The target is a cupin domain-containing protein from Rhizobium leguminosarum.

Target sequence: MATALKVELASLRQGDGLTAAFEGRAHEAPVSFFEVDMKEGGSVPLHRHPYAELWIVADGEVAFTVDGESGPARIGEVVIVPAGIAHCFQNTGRGRLQMTCIHASDTFITEWL

Starting nanobody binder, numbered sequentially along the chain: QVQLVESGGGLVQAGGSLTLSCVASGRTFRIKEMGWFRQAPGKEREFVAAIIWSSGSTNYADSVKGRFTISRDDAKNTVYLQMNSLKPEETAVYYCAADLFGLGIRSFEDDNYWGQGTQVTVSS

Structure prediction before any mutation:
């Protein structure tokens, strides 16, 4: 490979927000991700995907519920959400939550519950 | 990018009705969800109603269920809020919001596109 392909995260944001969304389909990549940047007290309600999802906490603290089981996750931890399993999360830390959410699909597919 | 323009606000007597409209322009083919929020003076902005563009599924704040109806016109890239049986406490600026990422319009409010708002005043 002679030259790496690069995309600016800033070009993957919407509105005035800091969360970025990458769908691998547009780039012939088999994965998609959100670079989540969520304010204190923010949350995502219960949903599921037909594929697995990984959460990597870069800064802050998140409270999750996965398959009805709750717990915290912090910097240095990976949360694994199996395909088809209902989940939600909330920023329970002080300040902004920064977390990468990797979706094992080239496009986002979400079923809100 | 997307621009949102609300219209239809105004003064109405308690028990009356209004229909709000929000027209989206720009890269509208990317819109995943649209909705309405409102902000009364001195209060935090609160969710009113939303519609998922692909499925037409709707969600409402408990305080407006049965009285307000959100709908869409795909061809005009427009969302409507029919407000019936209006109460004085529903006096607020009403804002249209759009989410192009599918993050959930309520979940990442800061990441929504926002209109400039339209004033609704409900007199006693």
């Amino acid at each position: 490979m002679a030259t790496a392909l690069k995309v600016e995260l800033a070009s993957l944001r919407q509105g005035d927000g800091l969360t970025a969304a990458f769908e691998g389909r547009a780039h012939e990549a088999p994965v998609s991700f959100f670079e989540v940047d969520m304010k204190e007290g923010g949350s995502v309600p219960l949903h599921r995907h037909p594929y697995a999802e990984l959460w990597i906490v870069a800064d802050g603290e998140v409270a999750f519920t996965v398959d009805g089981e709750s717990g915290p996750a912090r910097i240095g931890e990976v949360v694994i959400v199996p395909a088809g399993i209902a989940h939600c999360f909330q920023n329970t830390g002080r300040g902004r939550l920064q977390m990468t959410c990797i979706h094992a699909s080239d496009t986002f597919i979400t079923e809100w519950l | 990018q997307v621009q949102l323009v609300e219209s239809g606000g105004g003064l109405v007597q308690a028990g009356g009705s209004l229909t709000l409209s929000c027209v989206a322009s720009g890269r509208t083919f990317r819109i995943k969800e649209m909705g309405w929020f409102r902000q009364a003076p001195g209060k935090e902005r609160e969710f009113v109603a939303a519609i998922i563009w692909s499925s037409g599924s709707t969600n409402y704040a408990d305080s407006v269920k049965g009285r307000f109806t959100i709908s869409r016109d795909d061809a005009k890239n427009t969302v409507y809020l029919q407000m019936n049986s209006l109460k004085p406490e529903e006096t607020a600026v009403y804002y249209c919001a759009a989410d192009l990422f599918g993050l959930g319009i309520r979940s990442f409010e800061d990441d929504n596109y926002w209109g400039q708002g339209t004033q609704v005043t409900v007199s006693s």

Every structure and outcome here is a model's prediction, and none has been checked by experiment.

We begin with D110E, in the binder's CDR3, where Asp110 rests against the target's Lys39. Once it is introduced, the predicted interaction stays about the same. The longer glutamate still touches Lys39, hydrogen-bonds to its backbone and forms a salt bridge with target Arg96. New polar contacts evidently need not bring a gain, and we keep the starting sequence as our working design.

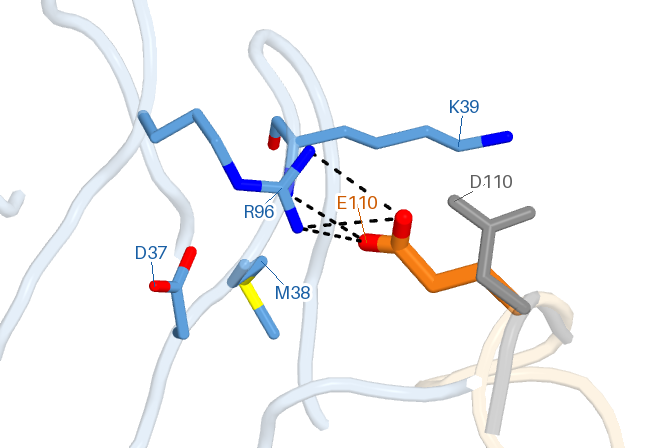
D110E near target Lys39 and Arg96, with the old side chain gray, the new one orange and target residues blue. The close-ups each come from a single predicted structure, whose polar contacts are dashed; the text counts only contacts that most of the models share.

Now take F108W. The binder's Phe108, also in CDR3, lies on a hydrophobic surface made by the target's strand residues Val36, Met38 and Val44. Predicted binding goes down. Tryptophan keeps those partners and reaches target Phe89, but its larger ring system may fit less comfortably. Phenylalanine stays.

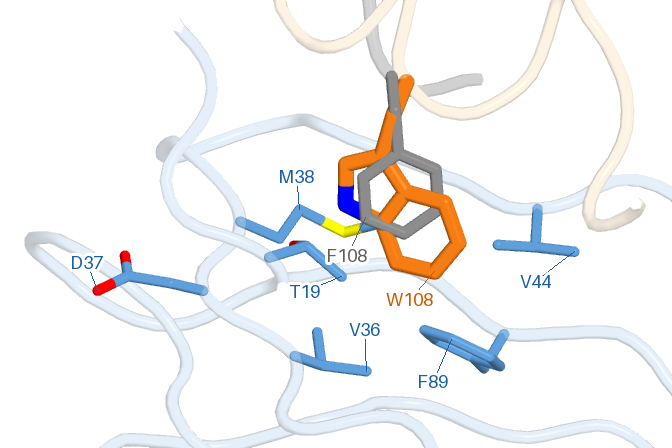
F108W among target Val36, Met38, Val44 and Phe89.

F108M replaces that same ring with a flexible chain. Compared with the working design, it produces about equivalent predicted binding. Methionine touches target Thr19 and Met38, while binder Phe101 picks up target Thr19 and Phe34. The site seems to accept a nonaromatic hydrophobe, but we have no reason to switch.

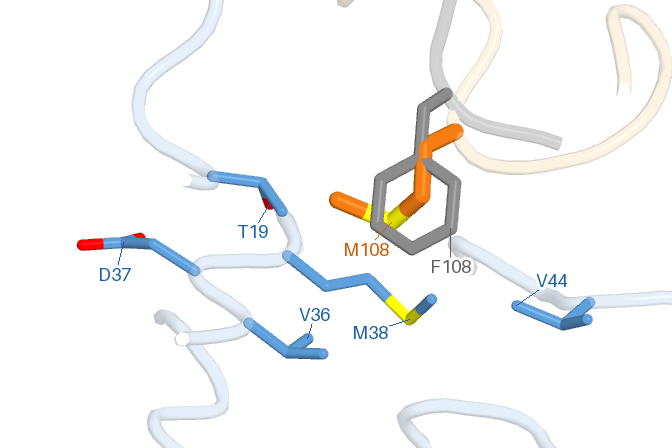
F108M with target Thr19, Val36, Met38 and Val44.

Next come D99E and D111G together, both in CDR3. Binder Asp99 hydrogen-bonds to target Gln14, while Asp111 bonds to Gln14 and Thr19 and touches Gly17. The model reports essentially unaltered binding. Glu99 keeps its bond, Gly111 only grazes the target's loop, and binder Asp110 gains a backbone hydrogen bond with target Asp16, which may compensate. We adopt neither substitution.

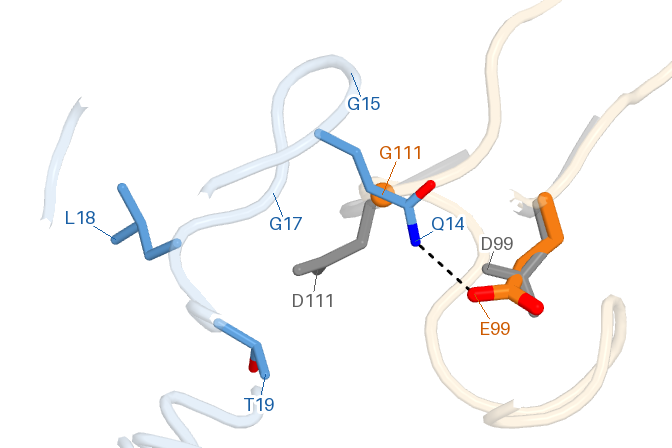
D99E and D111G beside target Gln14, Gly17 and Thr19.

Consider F101L, where the CDR3 phenylalanine leans on target Leu12, Arg13 and Gln14. With leucine in place, the predicted interaction strengthens. It gives up Leu12 and reaches target Thr19 and Ala21, although binder Leu103 and Asp111 lose their contacts with Thr19. A smaller side chain probably settles more easily here. This becomes the working design.

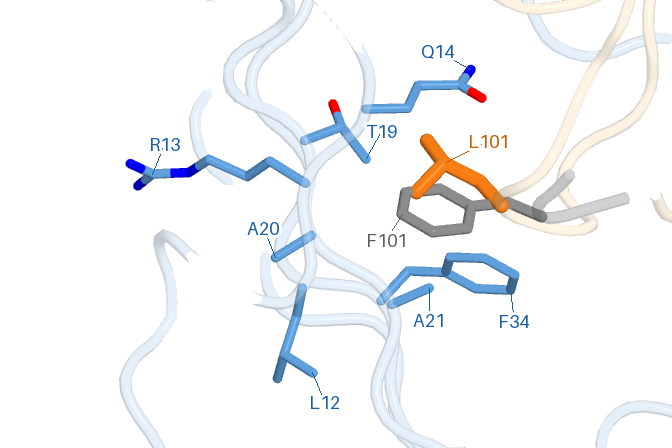
F101L among target Leu12, Arg13, Gln14, Thr19 and Ala21.

At the end of CDR3, binder Tyr113 covers target Gln14 and Gly15 and hydrogen-bonds to the Gly15 backbone. For Y113S, predicted binding falls sharply. Serine bonds to Gln14, but the ring's packing is gone, as is the bond from binder Asp99 to Gln14. Lost coverage of the target's loop is a likely cause, and we keep tyrosine.

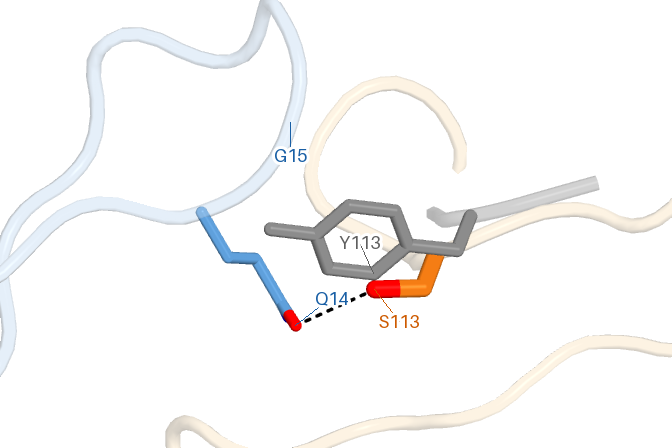
Y113S beside target Gln14 and Gly15.

S107D puts a charge where the CDR3 serine touches target Val44. Against the working design, it produces much looser predicted binding. Aspartate contacts target Val44, Pro45 and Trp112, largely nonpolar neighbors that would do little to repay a carboxylate for shedding water. We set it aside.

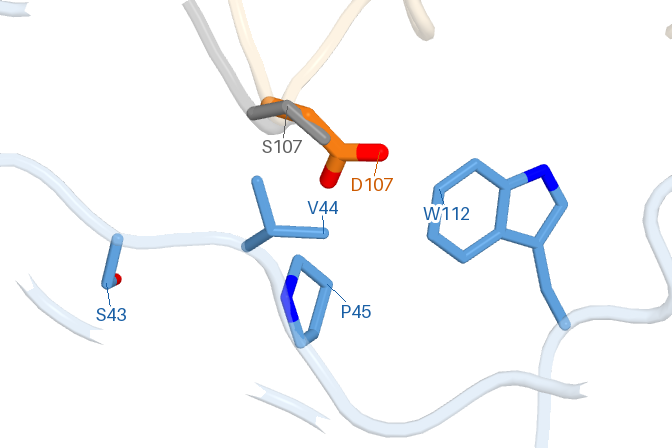
S107D near target Val44, Pro45 and Trp112.

Y113F removes just the hydroxyl from the binder's ring over target Gln14 and Gly15. The model finds binding about unchanged. Phenylalanine keeps the packing without the hydrogen bond, so, taken with the serine variant, this suggests that the ring is what matters. Tyrosine remains.

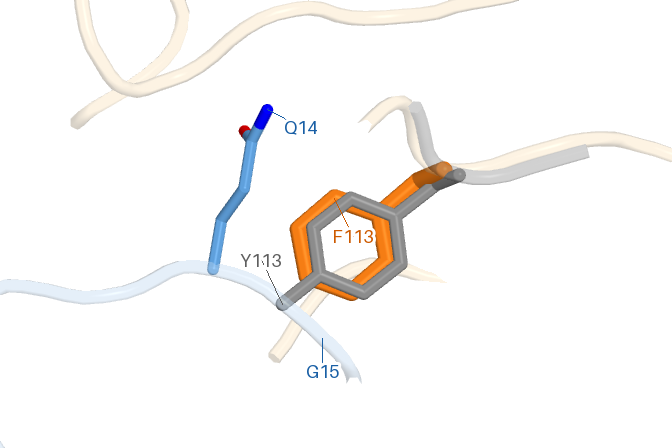
Y113F over target Gln14 and Gly15.

Now we pair K32R with L101V. Binder Lys32, in CDR1, forms a salt bridge with target Glu23, and Leu101 contacts target Arg13, Gln14, Thr19 and Ala21. Once both are introduced, the modelled interaction strengthens. Arginine keeps the bridge, valine touches Gln14 and Ala21, and binder Leu103 regains Thr19. A better charge pairing or a roomier fit could be responsible; we cannot separate them. Both enter the working design.

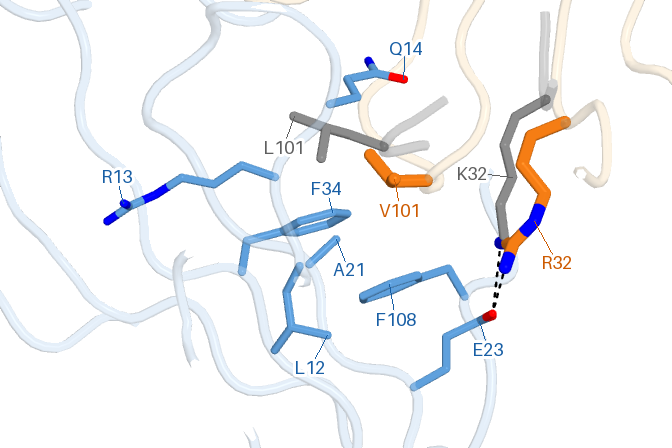
K32R and L101V with target Gln14, Ala21 and Glu23.

A98Y enlarges an alanine at the base of CDR3 that only brushes target Gln14. Predicted binding drops. Tyrosine makes no more contact than alanine did, and binder Val101 even gains a backbone hydrogen bond to Gln14, so the contacts do not explain the loss. Perhaps the bulk disturbs the binder's loop. Alanine stays.

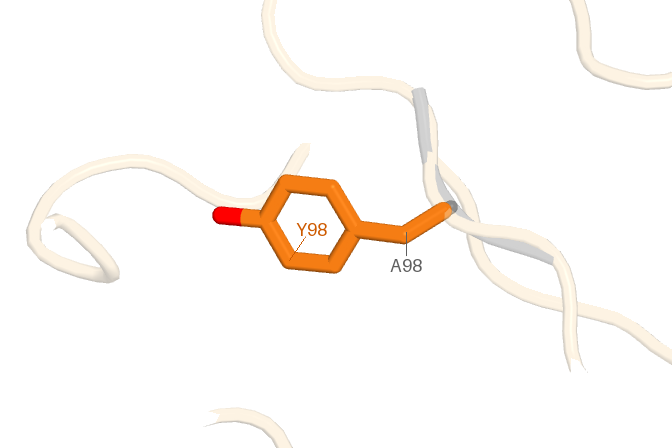
A98Y, with no target residue close enough to show.

With V101S, we change the binder valine that sits against target Gln14 and Ala21. Predicted binding is comparable to that of the working design. Serine only skims those residues and the target's Phe34 and Phe108. Being small may therefore count for more here than being hydrophobic. We retain valine.

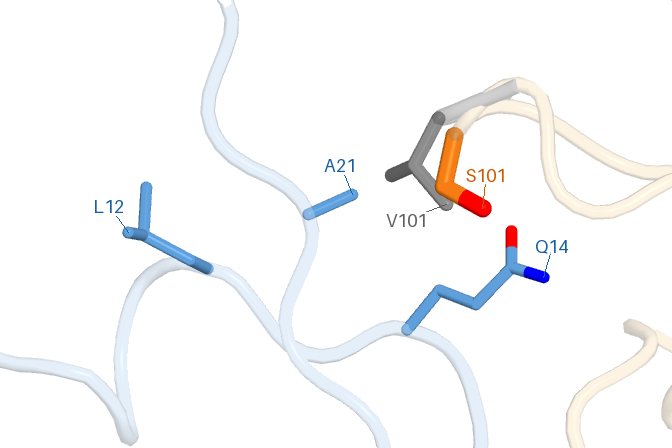
V101S near target Leu12, Gln14 and Ala21.

A98R returns to the binder alanine at the fringe of target Gln14. The model indicates severely impaired binding. It cannot place this variant reliably, so we have no new contacts to read. Together with the tyrosine result, this suggests little room for a large side chain, and we again keep alanine.

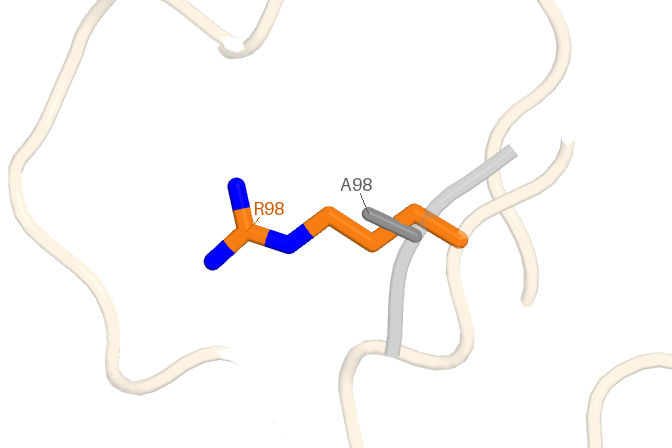
A98R, with no target residue within drawing distance.

The next variant combines D99T and D110P. In the working design, Asp99 hydrogen-bonds to target Gln14, and Asp110 now has a salt bridge with target Lys39. With these substitutions, the predicted interaction weakens greatly, and no dependable complex emerges. Both acids are gone and proline may distort CDR3, but we cannot assign the blame. Neither is kept.

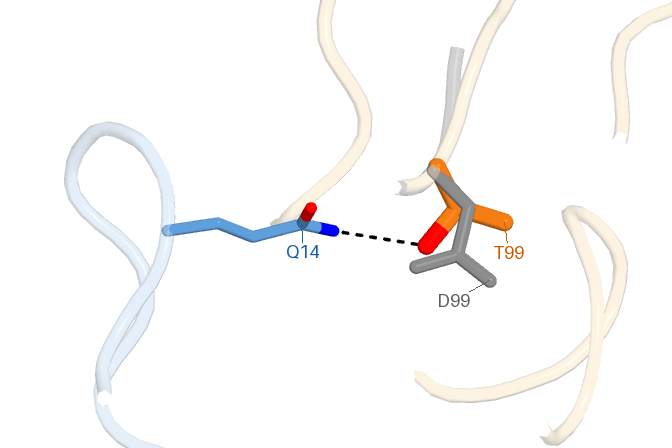
D99T beside target Gln14.

Then we have E33D with D111L. Binder Glu33, in CDR1, grazes target Trp112, while Asp111 touches target Gly17 and hydrogen-bonds with Gln14 and the Thr19 backbone. Predicted binding is far lower, and the binder's placement is uncertain. Glycine was tolerated at 111 in an earlier pair, so losing that acid seems an insufficient explanation. Leucine's bulk or the shorter acid at 33 may be at fault, and we discard both.

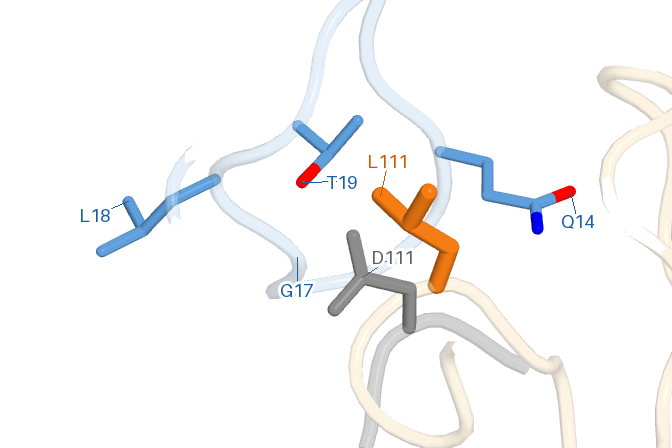
D111L laid onto the earlier design's pose, near target Gln14, Gly17, Leu18 and Thr19.

N59L and G102Y also arrive together. Binder Asn59, in CDR2, has no lasting target contact, and Gly102, in CDR3, lightly touches the target's Phe34 and Phe108. Relative to the working design, the pair produces far looser predicted binding, with no trustworthy arrangement to inspect. Tyrosine might crowd those rings or disfavor a turn that needs glycine, though its effect is not isolated. We leave both behind.

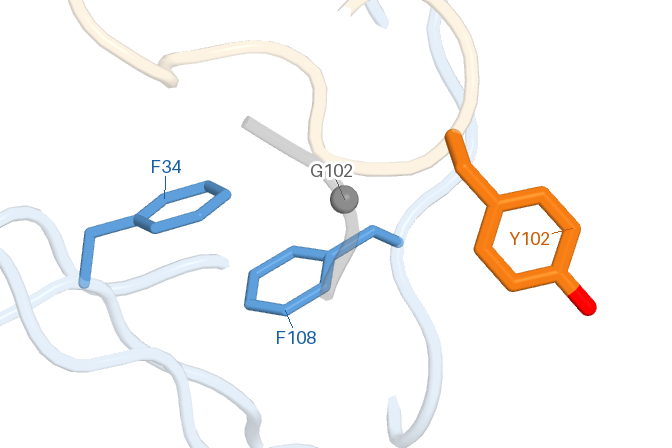
G102Y near the target's Phe34 and Phe108.

What about L100R? This CDR3 leucine hydrogen-bonds to target Gln14 through its own backbone. The model predicts heavily impaired binding and settles on no convincing complex. Arginine could in principle make the same bond, so the leucine side chain may be helping to shape the binder's loop. It stays.

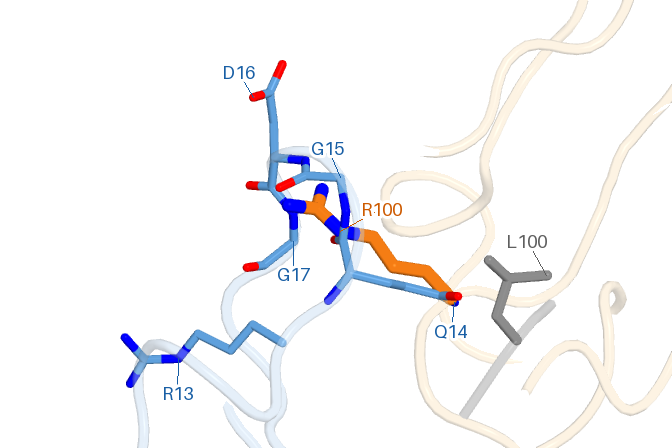
L100R laid onto the earlier design's pose, beside target Arg13, Gln14, Gly15 and Asp16.

S107M revisits the binder serine next to target Val44. Once methionine is there, the predicted interaction strengthens. It keeps Val44 and extends to target His47 and Trp112, even as binder Asp99 loses its bond to Gln14. A long, uncharged chain plausibly suits this surface in a way that aspartate does not. We carry it into the working design.

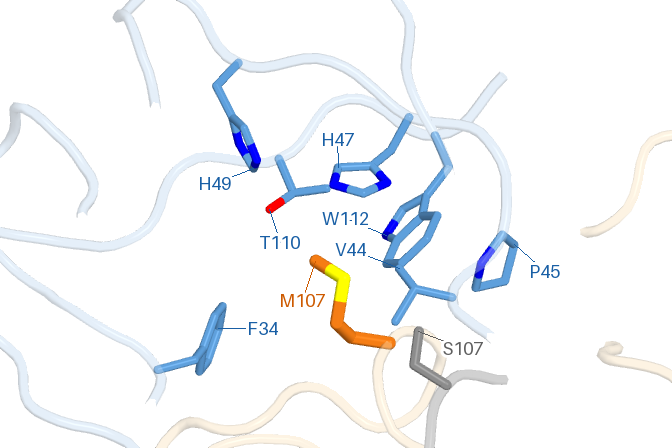
S107M among target Val44, Pro45, His47 and Trp112.

Now take V101R with D110T. Binder Val101 currently lies against target Leu12, Arg13 and Gln14, and Asp110 pairs with target Lys39. Predicted binding declines. Arginine adds hydrogen bonds to the backbone of target Ser11 and Arg13, but threonine has only a glancing contact with Lys39. The lost salt bridge or the extra bulk at 101 could outweigh those bonds. We take neither substitution.

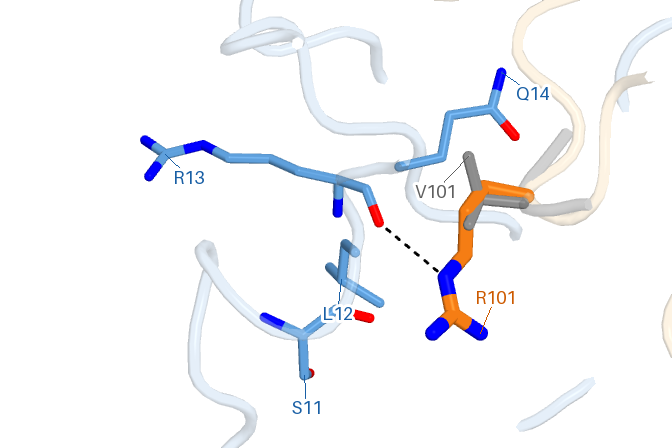
V101R beside target Ser11, Leu12, Arg13 and Gln14.

R106Y changes a CDR3 arginine that rests on target Trp112. Compared with the working design, it produces looser predicted binding. Tyrosine touches Trp112 and adds target Pro45, so the contacts alone do not account for this. Arginine may offer a cation–π attraction to the tryptophan, and we keep it.

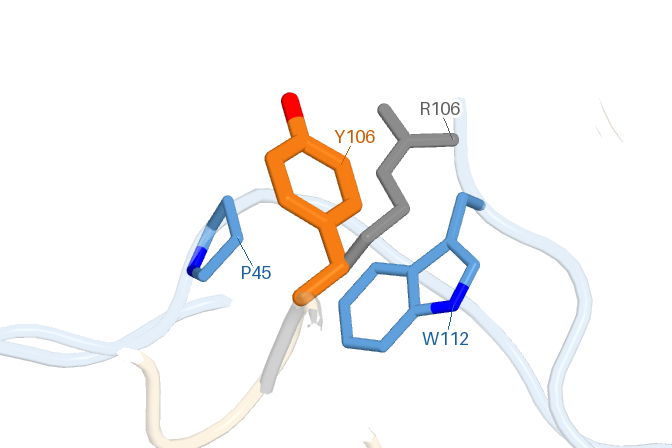
R106Y next to target Pro45 and Trp112.

The best design overall thus carries K32R, F101V (reached by way of leucine) and S107M. It is predicted to bind far better than the starting nanobody, with a confidently modelled interface.

Its sequence is: QVQLVESGGGLVQAGGSLTLSCVASGRTFRIREMGWFRQAPGKEREFVAAIIWSSGSTNYADSVKGRFTISRDDAKNTVYLQMNSLKPEETAVYYCAADLVGLGIRMFEDDNYWGQGTQVTVSS

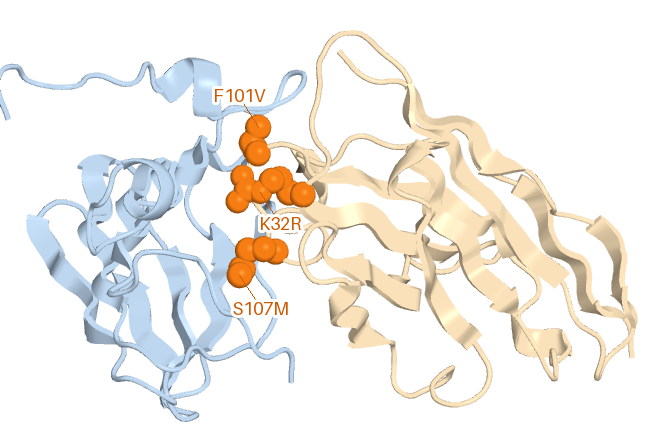
The whole final complex, with the target pale blue, the binder pale orange and side chains that differ from the start as orange spheres.

So what does this target want? The predictions favor an interface carried mostly by CDR3, with a hydrophobic center. Binder Leu103 and Phe108 cover the target's surface around Thr19 and Phe34, with Phe108 extending over Val36, Met38 and Val44. Position 108 accepts phenylalanine or methionine, while 107 favors methionine, reaching target His47 and Trp112, and 106 prefers arginine to tyrosine.

Along the target's Gln14 loop, the predictions favor an aromatic ring at binder position 113, a compact residue at 101, and leucine retained at 100, whose backbone bonds to Gln14, as does that of Asp111. The preferred design also has salt bridges from binder Arg32 to target Glu23 and from binder Asp110 to target Lys39, though neither is shown to be essential on its own.

On the binder, the predictions argue against bulk at 98, arginine at 100, aspartate at 107, tryptophan at 108 and serine at 113. Tyrosine at 102, proline at 110 and leucine at 111 are suspect too, but appear only in pairs. Throughout, extra contacts are a poor guide to predicted binding unless the side chain's size and chemistry suit the site.